# Substitutions in a minibinder against a Rap1a immunity protein

The target is a Rap1a immunity protein domain-containing protein from Pseudomonadota.

Target sequence: MGKCYRTVWLLGIGLLAGSAAVAAETGQNGASLLQMCSGADKVRVLSVMCHSYSNGFIEATRFHAANGAKVGKAFCLSQADHARLPAEVVNWLQVHPEQAKEPAAAVLHQVLVARFPCKK

Starting minibinder: DDYEELFFLFFKNFKNMVRDVLEYFGLYPLSDEFKKIFIQRQMDYFLKNFPEFFDDLDEEGLEELRRFLNVSVFLLYIREFDRKR

Co-folded model of the target and the binder:
């Protein structure tokens, strides 16, 4: 029997319904991606946010590519490469500050393609 | 209570990531197999890297979390699909 689990989850569901008020919080554009990934080696919550966003994007891309979907330019990461991905995101956005307003997924995809190319 | 705040931030980040992936790739409609694999991999990632968030969850609690995440992905997909059409 779930003792208090439903109370915690109800708070999560109710608060997530209002997307307009939270558009600039996390994972929305390059600035948000920079913020979470800049602290990923120092602050646990930022590490989790940076890695969960990045892992979700990578896994979704791999799944759809394996099923023949068009997912843009390819990138290749090993399990060990995940550890350096936050630093690569930070470095990319320091060199490309204009991307702070671009969609976070588009920025992340460019970083993956540029910094983790496949062997060709 | 730090864990409650972190769960809240996880849900916000998870919702934003799902929306971003759907918008960026123009994905329509998500297969049940994709949703199952995607949710399972995110659960596995959280359990492996942040196990203390789940110290109080038994198998029933973990299944409730998985069901909640699956519903959240489905609801975001329906909303974004309606907006694009």
């Amino acid at each position: 029997m779930g003792k208090c689990y439903r109370t915690v989850w109800l708070l999560g569901i109710g608060l997530l319904a209002g997307s307009a008020a939270v558009a600039a919080e996390t994972g929305q554009n390059g600035a948000s991606l920079l913020q979470m990934c800049s602290g990923a080696d120092k602050v646990r919550v930022l590490s989790v946010m940076c890695h969960s966003y990045s892992n979700g994007f990578i896994e979704a891309t791999r799944f759809h590519a394996a099923n023949g979907a068009k997912v843009g330019k390819a990138f290749c990461l090993s399990q060990a490469d995940h550890a350096r991905l936050p630093a690569e995101v930070v470095n990319w956005l320091q060199v490309h500050p204009e991307q702070a307003k671009e969609p976070a997924a588009a920025v992340l995809h460019q970083v993956l393609v540029a910094r983790f190319p496949c062997k060709k | 209570d730090d864990y409650e705040e972190l769960f809240f931030l996880f849900f916000k980040n998870f919702k934003n990531m799902v929306r971003d992936v759907l918008e960026y790739f123009g994905l329509y409609p998500l297969s049940d197999e994709f949703k199952k694999i995607f949710i399972q991999r995110q659960m596995d990632y959280f359990l492996k890297n942040f196990p203390e968030f789940f110290d109080d969850l038994d198998e029933e609690g973990l299944e409730e979390l998985r069901r909640f995440l699956n519903v959240s992905v489905f609801l975001l997909y329906i909303r974004e699909f309606d907006r694009k059409r």

All structures and binding outcomes here are computer predictions rather than measurements.

Trial 1. Once L9→I is made in the starting binder, the predicted interaction with the target is essentially preserved. Leucine in the first helix rests against target V45, and isoleucine keeps that contact while also reaching M49. Either aliphatic shape seems to suit this hydrophobic spot. The starting design remains the current lead.

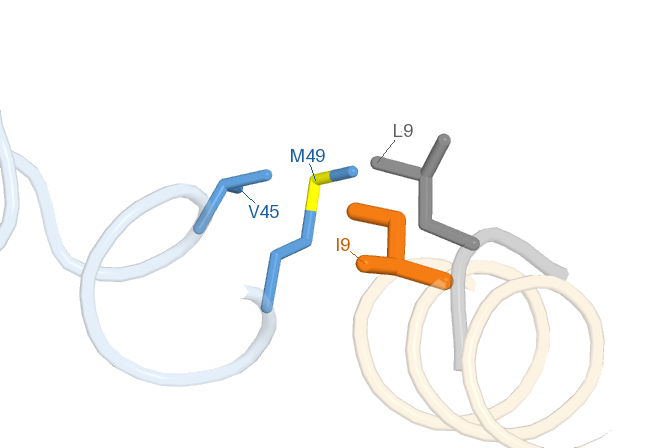
Binder L9→I beside target V45 and M49, with the old side chain gray, the new one orange and the target's residues blue. The close-ups each come from a single predicted structure, whose polar contacts are dashed; the text follows the consensus of the predictions, so the two can differ.

Trial 2. R41→I + L65→F is predicted to make the binder bind better. In the second helix, position 41 trades a salt bridge with target E59 for simple packing against it. In the third, F65 meets target W9, where leucine had no stable partner. Added nonpolar contact may outweigh the lost charge pair, but the pose also shifts, and neither substitution can be credited alone. Both enter the current lead.

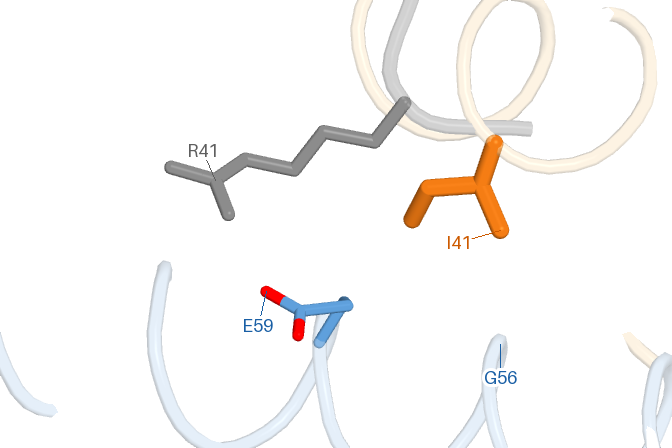
Binder R41→I with target G56 and E59.

Trial 3. Under the E52→Q + F68→Y variant, the modelled interaction is about unaffected. Neutralizing binder loop residue 52 removes its salt bridge to target R44, and Y68 gives up the phenylalanine's contacts with target W9 and I13. The binder repositions, bringing its F46 against target S52 and its F50 against H51, which may compensate. The current lead stays.

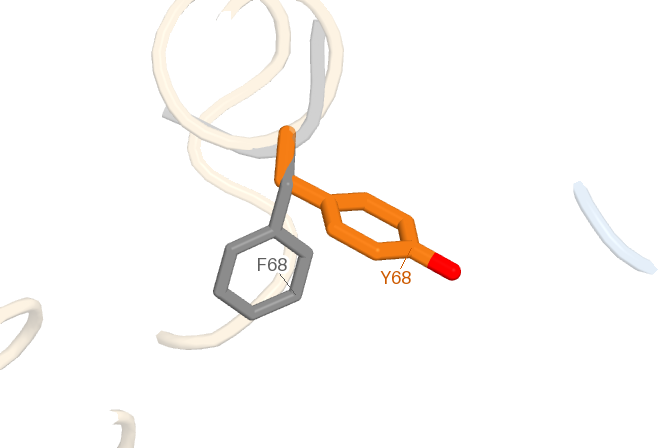
Binder F68→Y, with the old binder superimposed on the new pose and no target residue near enough to draw.

Trial 4. With E4→I + E33→S in place, the computed interaction is much as before. Near the start of the binder's first helix, I4 finds target V8, while S33 in the second helix touches target F63 just as the glutamate did. The extra hydrophobic contact brings no evident benefit, and the pair is not kept.

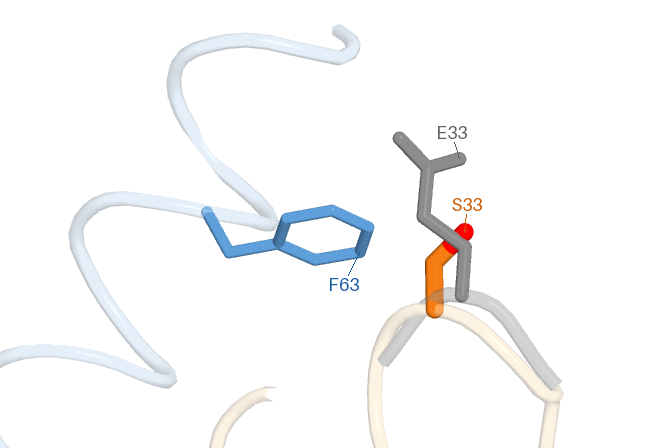
Binder E33→S with target F63.

Trial 5. L6→W leaves the binder's predicted binding little different. Leucine in the first helix lies against target V45, whereas the bulkier tryptophan settles on no partner. Binder F7 meanwhile picks up target V8, so the V45 contact is either minor or offset. The current lead keeps L6.

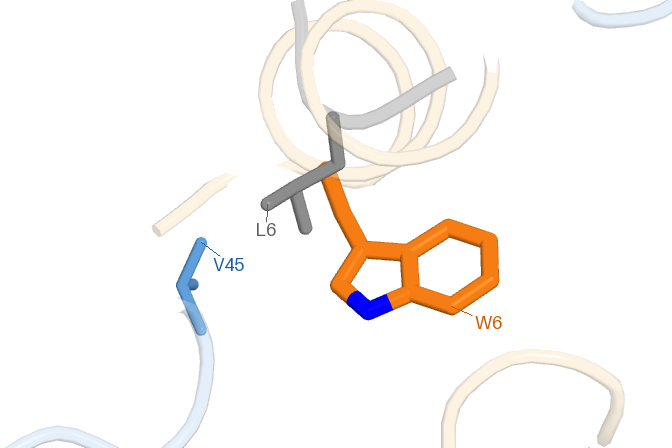
Binder L6→W with target V45.

Trial 6. Under the F25→Y variant, interaction with the target is predicted to be favored. The ring at the end of the binder's first helix already sits among target F57, T61 and V71. Tyrosine keeps these neighbors, adds H64 and hydrogen-bonds to T61. The likely advantage is that its hydroxyl finds a polar partner without sacrificing aromatic packing. Y25 joins the current lead.

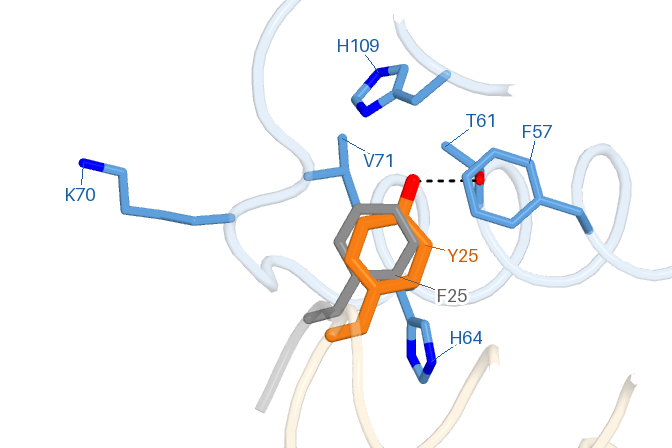
Binder F25→Y among target F57, T61, H64, K70, V71 and H109.

Trial 7. Once K15→M + N49→Q is made, the modelled interaction is strengthened. Lysine in the binder's first helix only grazes target L16, while methionine lies against A23, a natural nonpolar partner. Nearby, binder F11 and K12 gain target V22, and binder N16 bonds to the backbone of target A24. Q49 repeats the asparagine's backbone hydrogen bond to target R44 and its contact with V48. The new contacts cluster around position 15, although its effect is not isolated. Both substitutions are carried forward.

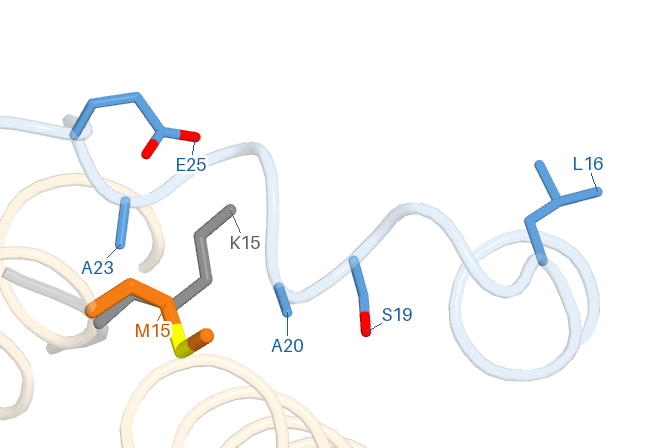
Binder K15→M with target L16, S19, A20, A23 and E25.

Trial 8. Y25→D + F50→Q is expected to make the binder bind far worse. No reliable placement on the target emerges, so only the old contacts can guide us. Binder Y25 occupied the site around target F57, T61, H64 and V71, and loop residue F50 covered target R44, V45 and V48. Short or flexible polar groups probably replace these rings poorly, but the loss cannot be apportioned. The current lead stands.

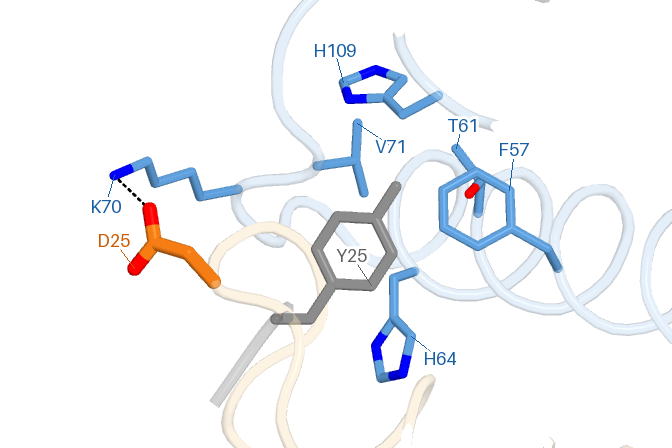
Binder Y25→D with target F57, T61, H64, K70, V71 and H109.

Trial 9. Under the Y24→T variant, the predicted interaction is strongly disfavored, and the complex again cannot be modelled with confidence. This first-helix tyrosine nestles against target F57, A105, A106 and H109 and hydrogen-bonds to the histidine. Threonine also has a hydroxyl, but presumably lacks the reach and ring surface to do either job. Y24 is retained.

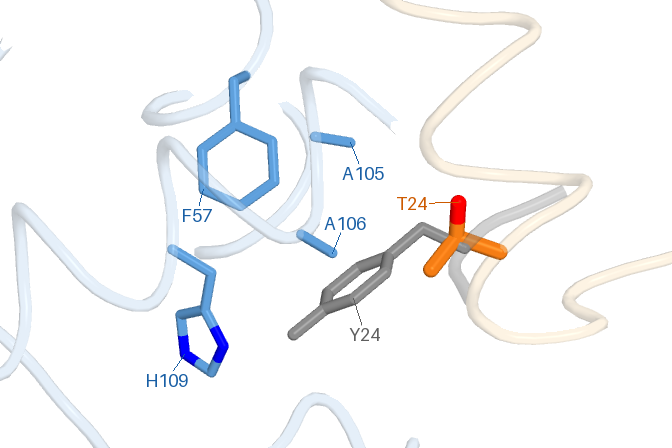
Binder Y24→T with target F57, A105, A106 and H109.

Trial 10. After F38→L, the computed interaction is stronger. Phenylalanine in the binder's second helix touches target G56 and E59, and leucine keeps only G56. However, binder E33 and I37 regain target F63, and binder F34 regains H64. The smaller side chain may let the helices seat more snugly, even though binder F7 and F68 lose contacts elsewhere. L38 enters the current lead.

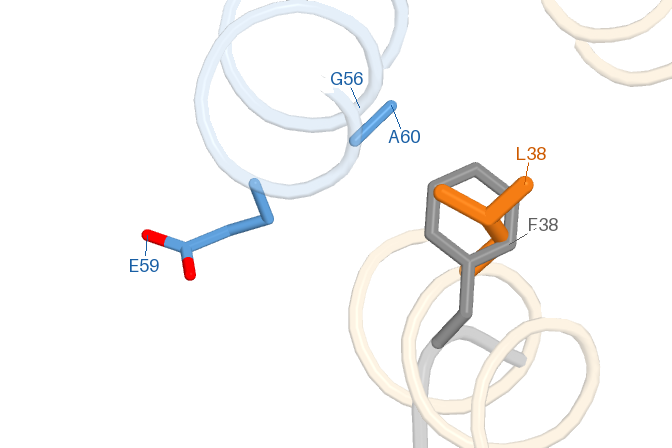
Binder F38→L with target G56, E59 and A60.

Trial 11. N13→F + Y45→A makes the binder bind far worse in the prediction. In the first helix, N13 hydrogen-bonds to the backbone of target M49; phenylalanine contacts M36, M49 and Y53 but cannot make that bond. In the second helix, Y45 lies along target H51 and S52 and bonds to N55, whereas alanine merely touches V48 and S52. Either lost hydrogen bond could matter, and the pair is dropped.

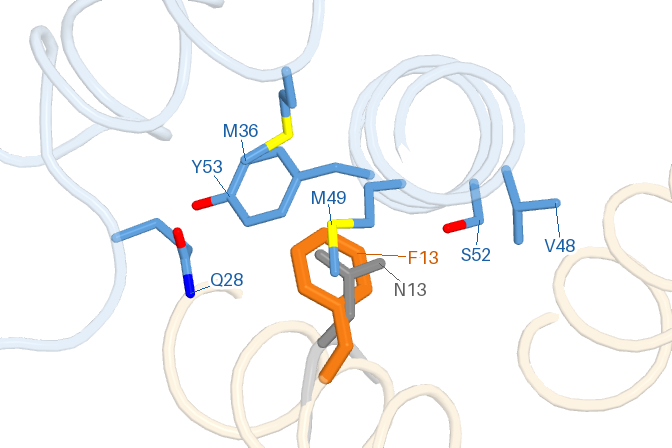
Binder N13→F with target Q28, M36, V48, M49, S52 and Y53.

Trial 12. Under the F54→Y variant, the modelled interaction is disfavored. This binder loop residue only brushes target C4 as phenylalanine and has no lasting contact as tyrosine, so its own contacts explain little. The effect may be indirect, since binder F10 leaves target V45 and V48 and binder I41 leaves N55, while binder Q42 gains bonds to target S52. The current lead keeps F54.

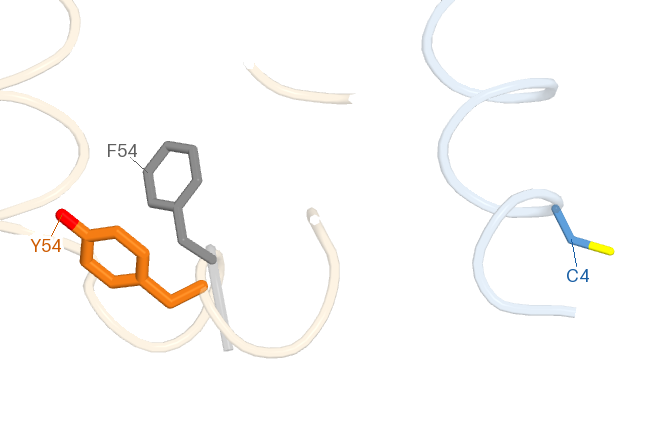
Binder F54→Y with target C4.

Trial 13. Once F54→Y + F81→E is made, the predicted interaction is undermined. Position 81, in the binder's third helix, has no steady partner on the target before or after. Binder F10 and I41 lose the same contacts as with F54→Y alone, suggesting that the tyrosine is sufficient to explain the decline. Neither substitution is kept.

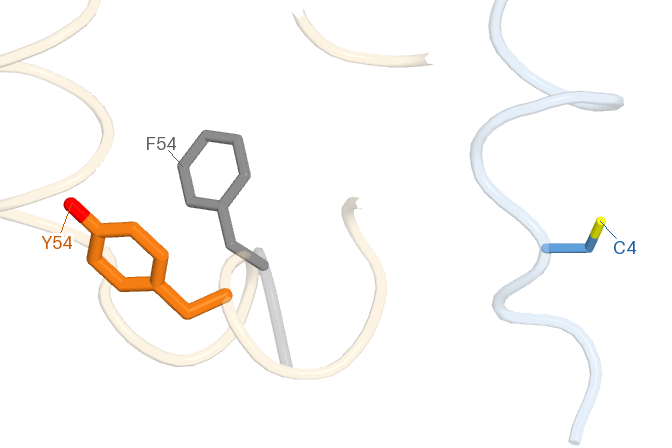
Binder F54→Y with target C4.

Trial 14. N13→F by itself is predicted to make the binder bind far worse. The ring again reaches target M36, M49 and Y53 at the cost of the hydrogen bond to the M49 backbone. Binder N16 also loses target A24 and Q28, as in trial 11. A large setback therefore needs no change at Y45, and position 13 seems to call for a compact hydrogen-bond donor. The current lead is unchanged.

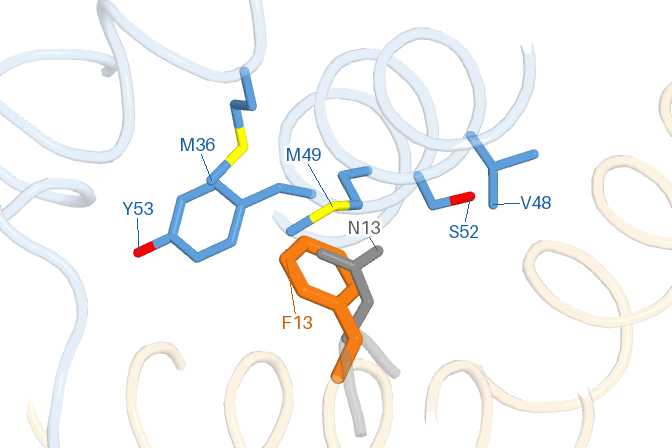
Binder N13→F with target M36, V48, M49, S52 and Y53.

Trial 15. Under the F53→Y variant, the computed interaction is largely unaffected. The binder's loop phenylalanine rests on target C4, while tyrosine only skims target R6. The salt bridge from binder R83 to target E25 also disappears, so neither contact looks decisive. F53 stays.

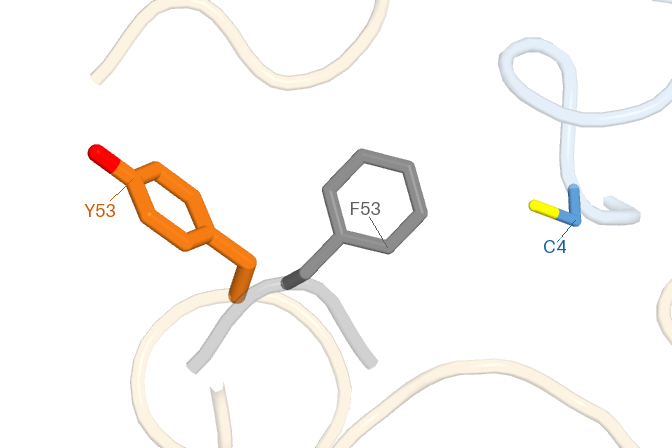
Binder F53→Y with target C4.

Trial 16. With R19→I, the predicted interaction is severely undermined. Arginine reaches from the binder's first helix to a target loop, hydrogen-bonding to the backbone of A24 and E25 and lying along T26 and G27. Isoleucine touches only A24 and has no side-chain donor. The pose shifts, with binder F10 and F11 losing hydrophobic contacts, which suggests that arginine helps hold the helix in register. R19 is retained.

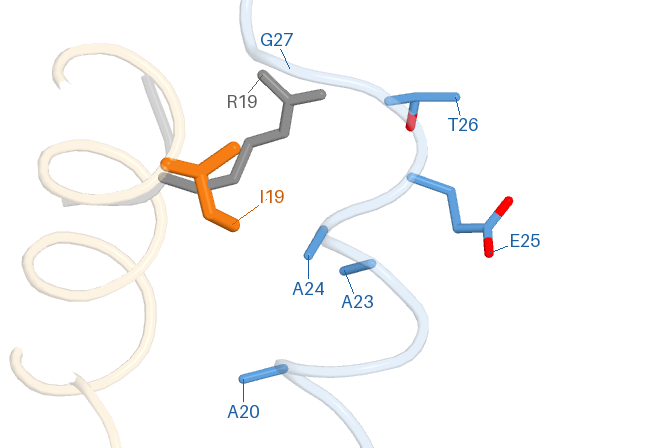
Binder R19→I with target A20, A23, A24, E25, T26 and G27.

Trial 17. M17→L + F54→Y is expected to make the binder bind worse. Leucine in the first helix keeps methionine's contacts with target Y53 and G56 and adds F57, while binder Y54 again has no stable partner. Binder F10, M15 and N16 lose contacts. The decline resembles that of F54→Y alone, so leucine offers no evident rescue and cannot itself be blamed. The current lead stays.

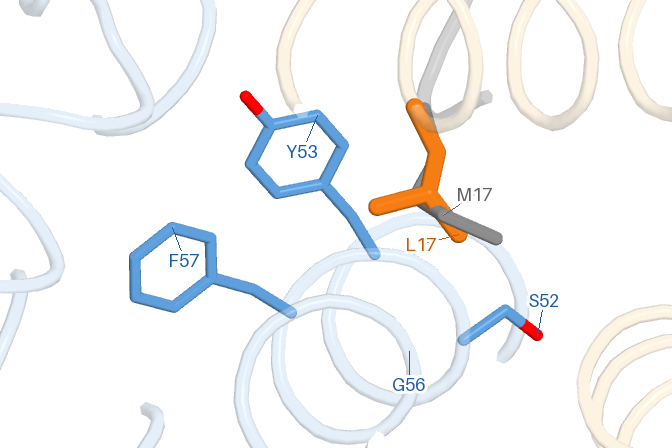
Binder M17→L with target S52, Y53, G56 and F57.

The best design overall is that of trial 10, carrying K15→M + F25→Y + F38→L + R41→I + N49→Q + L65→F. It is predicted to bind far better than the starting design, with a confidently modelled interface.

Final minibinder: DDYEELFFLFFKNFMNMVRDVLEYYGLYPLSDEFKKILIQIQMDYFLKQFPEFFDDLDEEGLEEFRRFLNVSVFLLYIREFDRKR

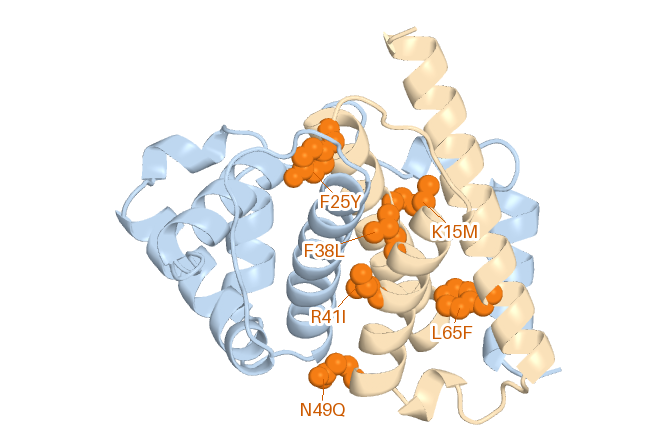
The final complex, with the target pale blue, the binder pale orange and the side chains that differ from the start as orange spheres.

The predictions favor an interface carried by the binder's first helix, with side chains that combine packing and well-placed hydrogen bonds. Tyrosines at 24 and 25 flank target F57 and bond to H109 and T61, respectively. Asparagine at 13 and arginine at 19 engage the target backbone, at M49 and at A24 and E25. Along the target helix bearing G56, the modest bulk of leucine suits binder position 38 better than phenylalanine. Nonpolar residues at binder positions 15, 41 and 65 also belong to the favored design, although each arrived in a pair.

The predictions argue against shrinking binder Y24, replacing N13 or R19 with a hydrophobe, making Y25 and F50 polar together, or adding a hydroxyl to F54. Binder positions 6, 9 and 53 tolerate the substitutions tried. On this target, extra hydrophobic contact appears to be a poor trade when it costs a hydrogen bond to the backbone.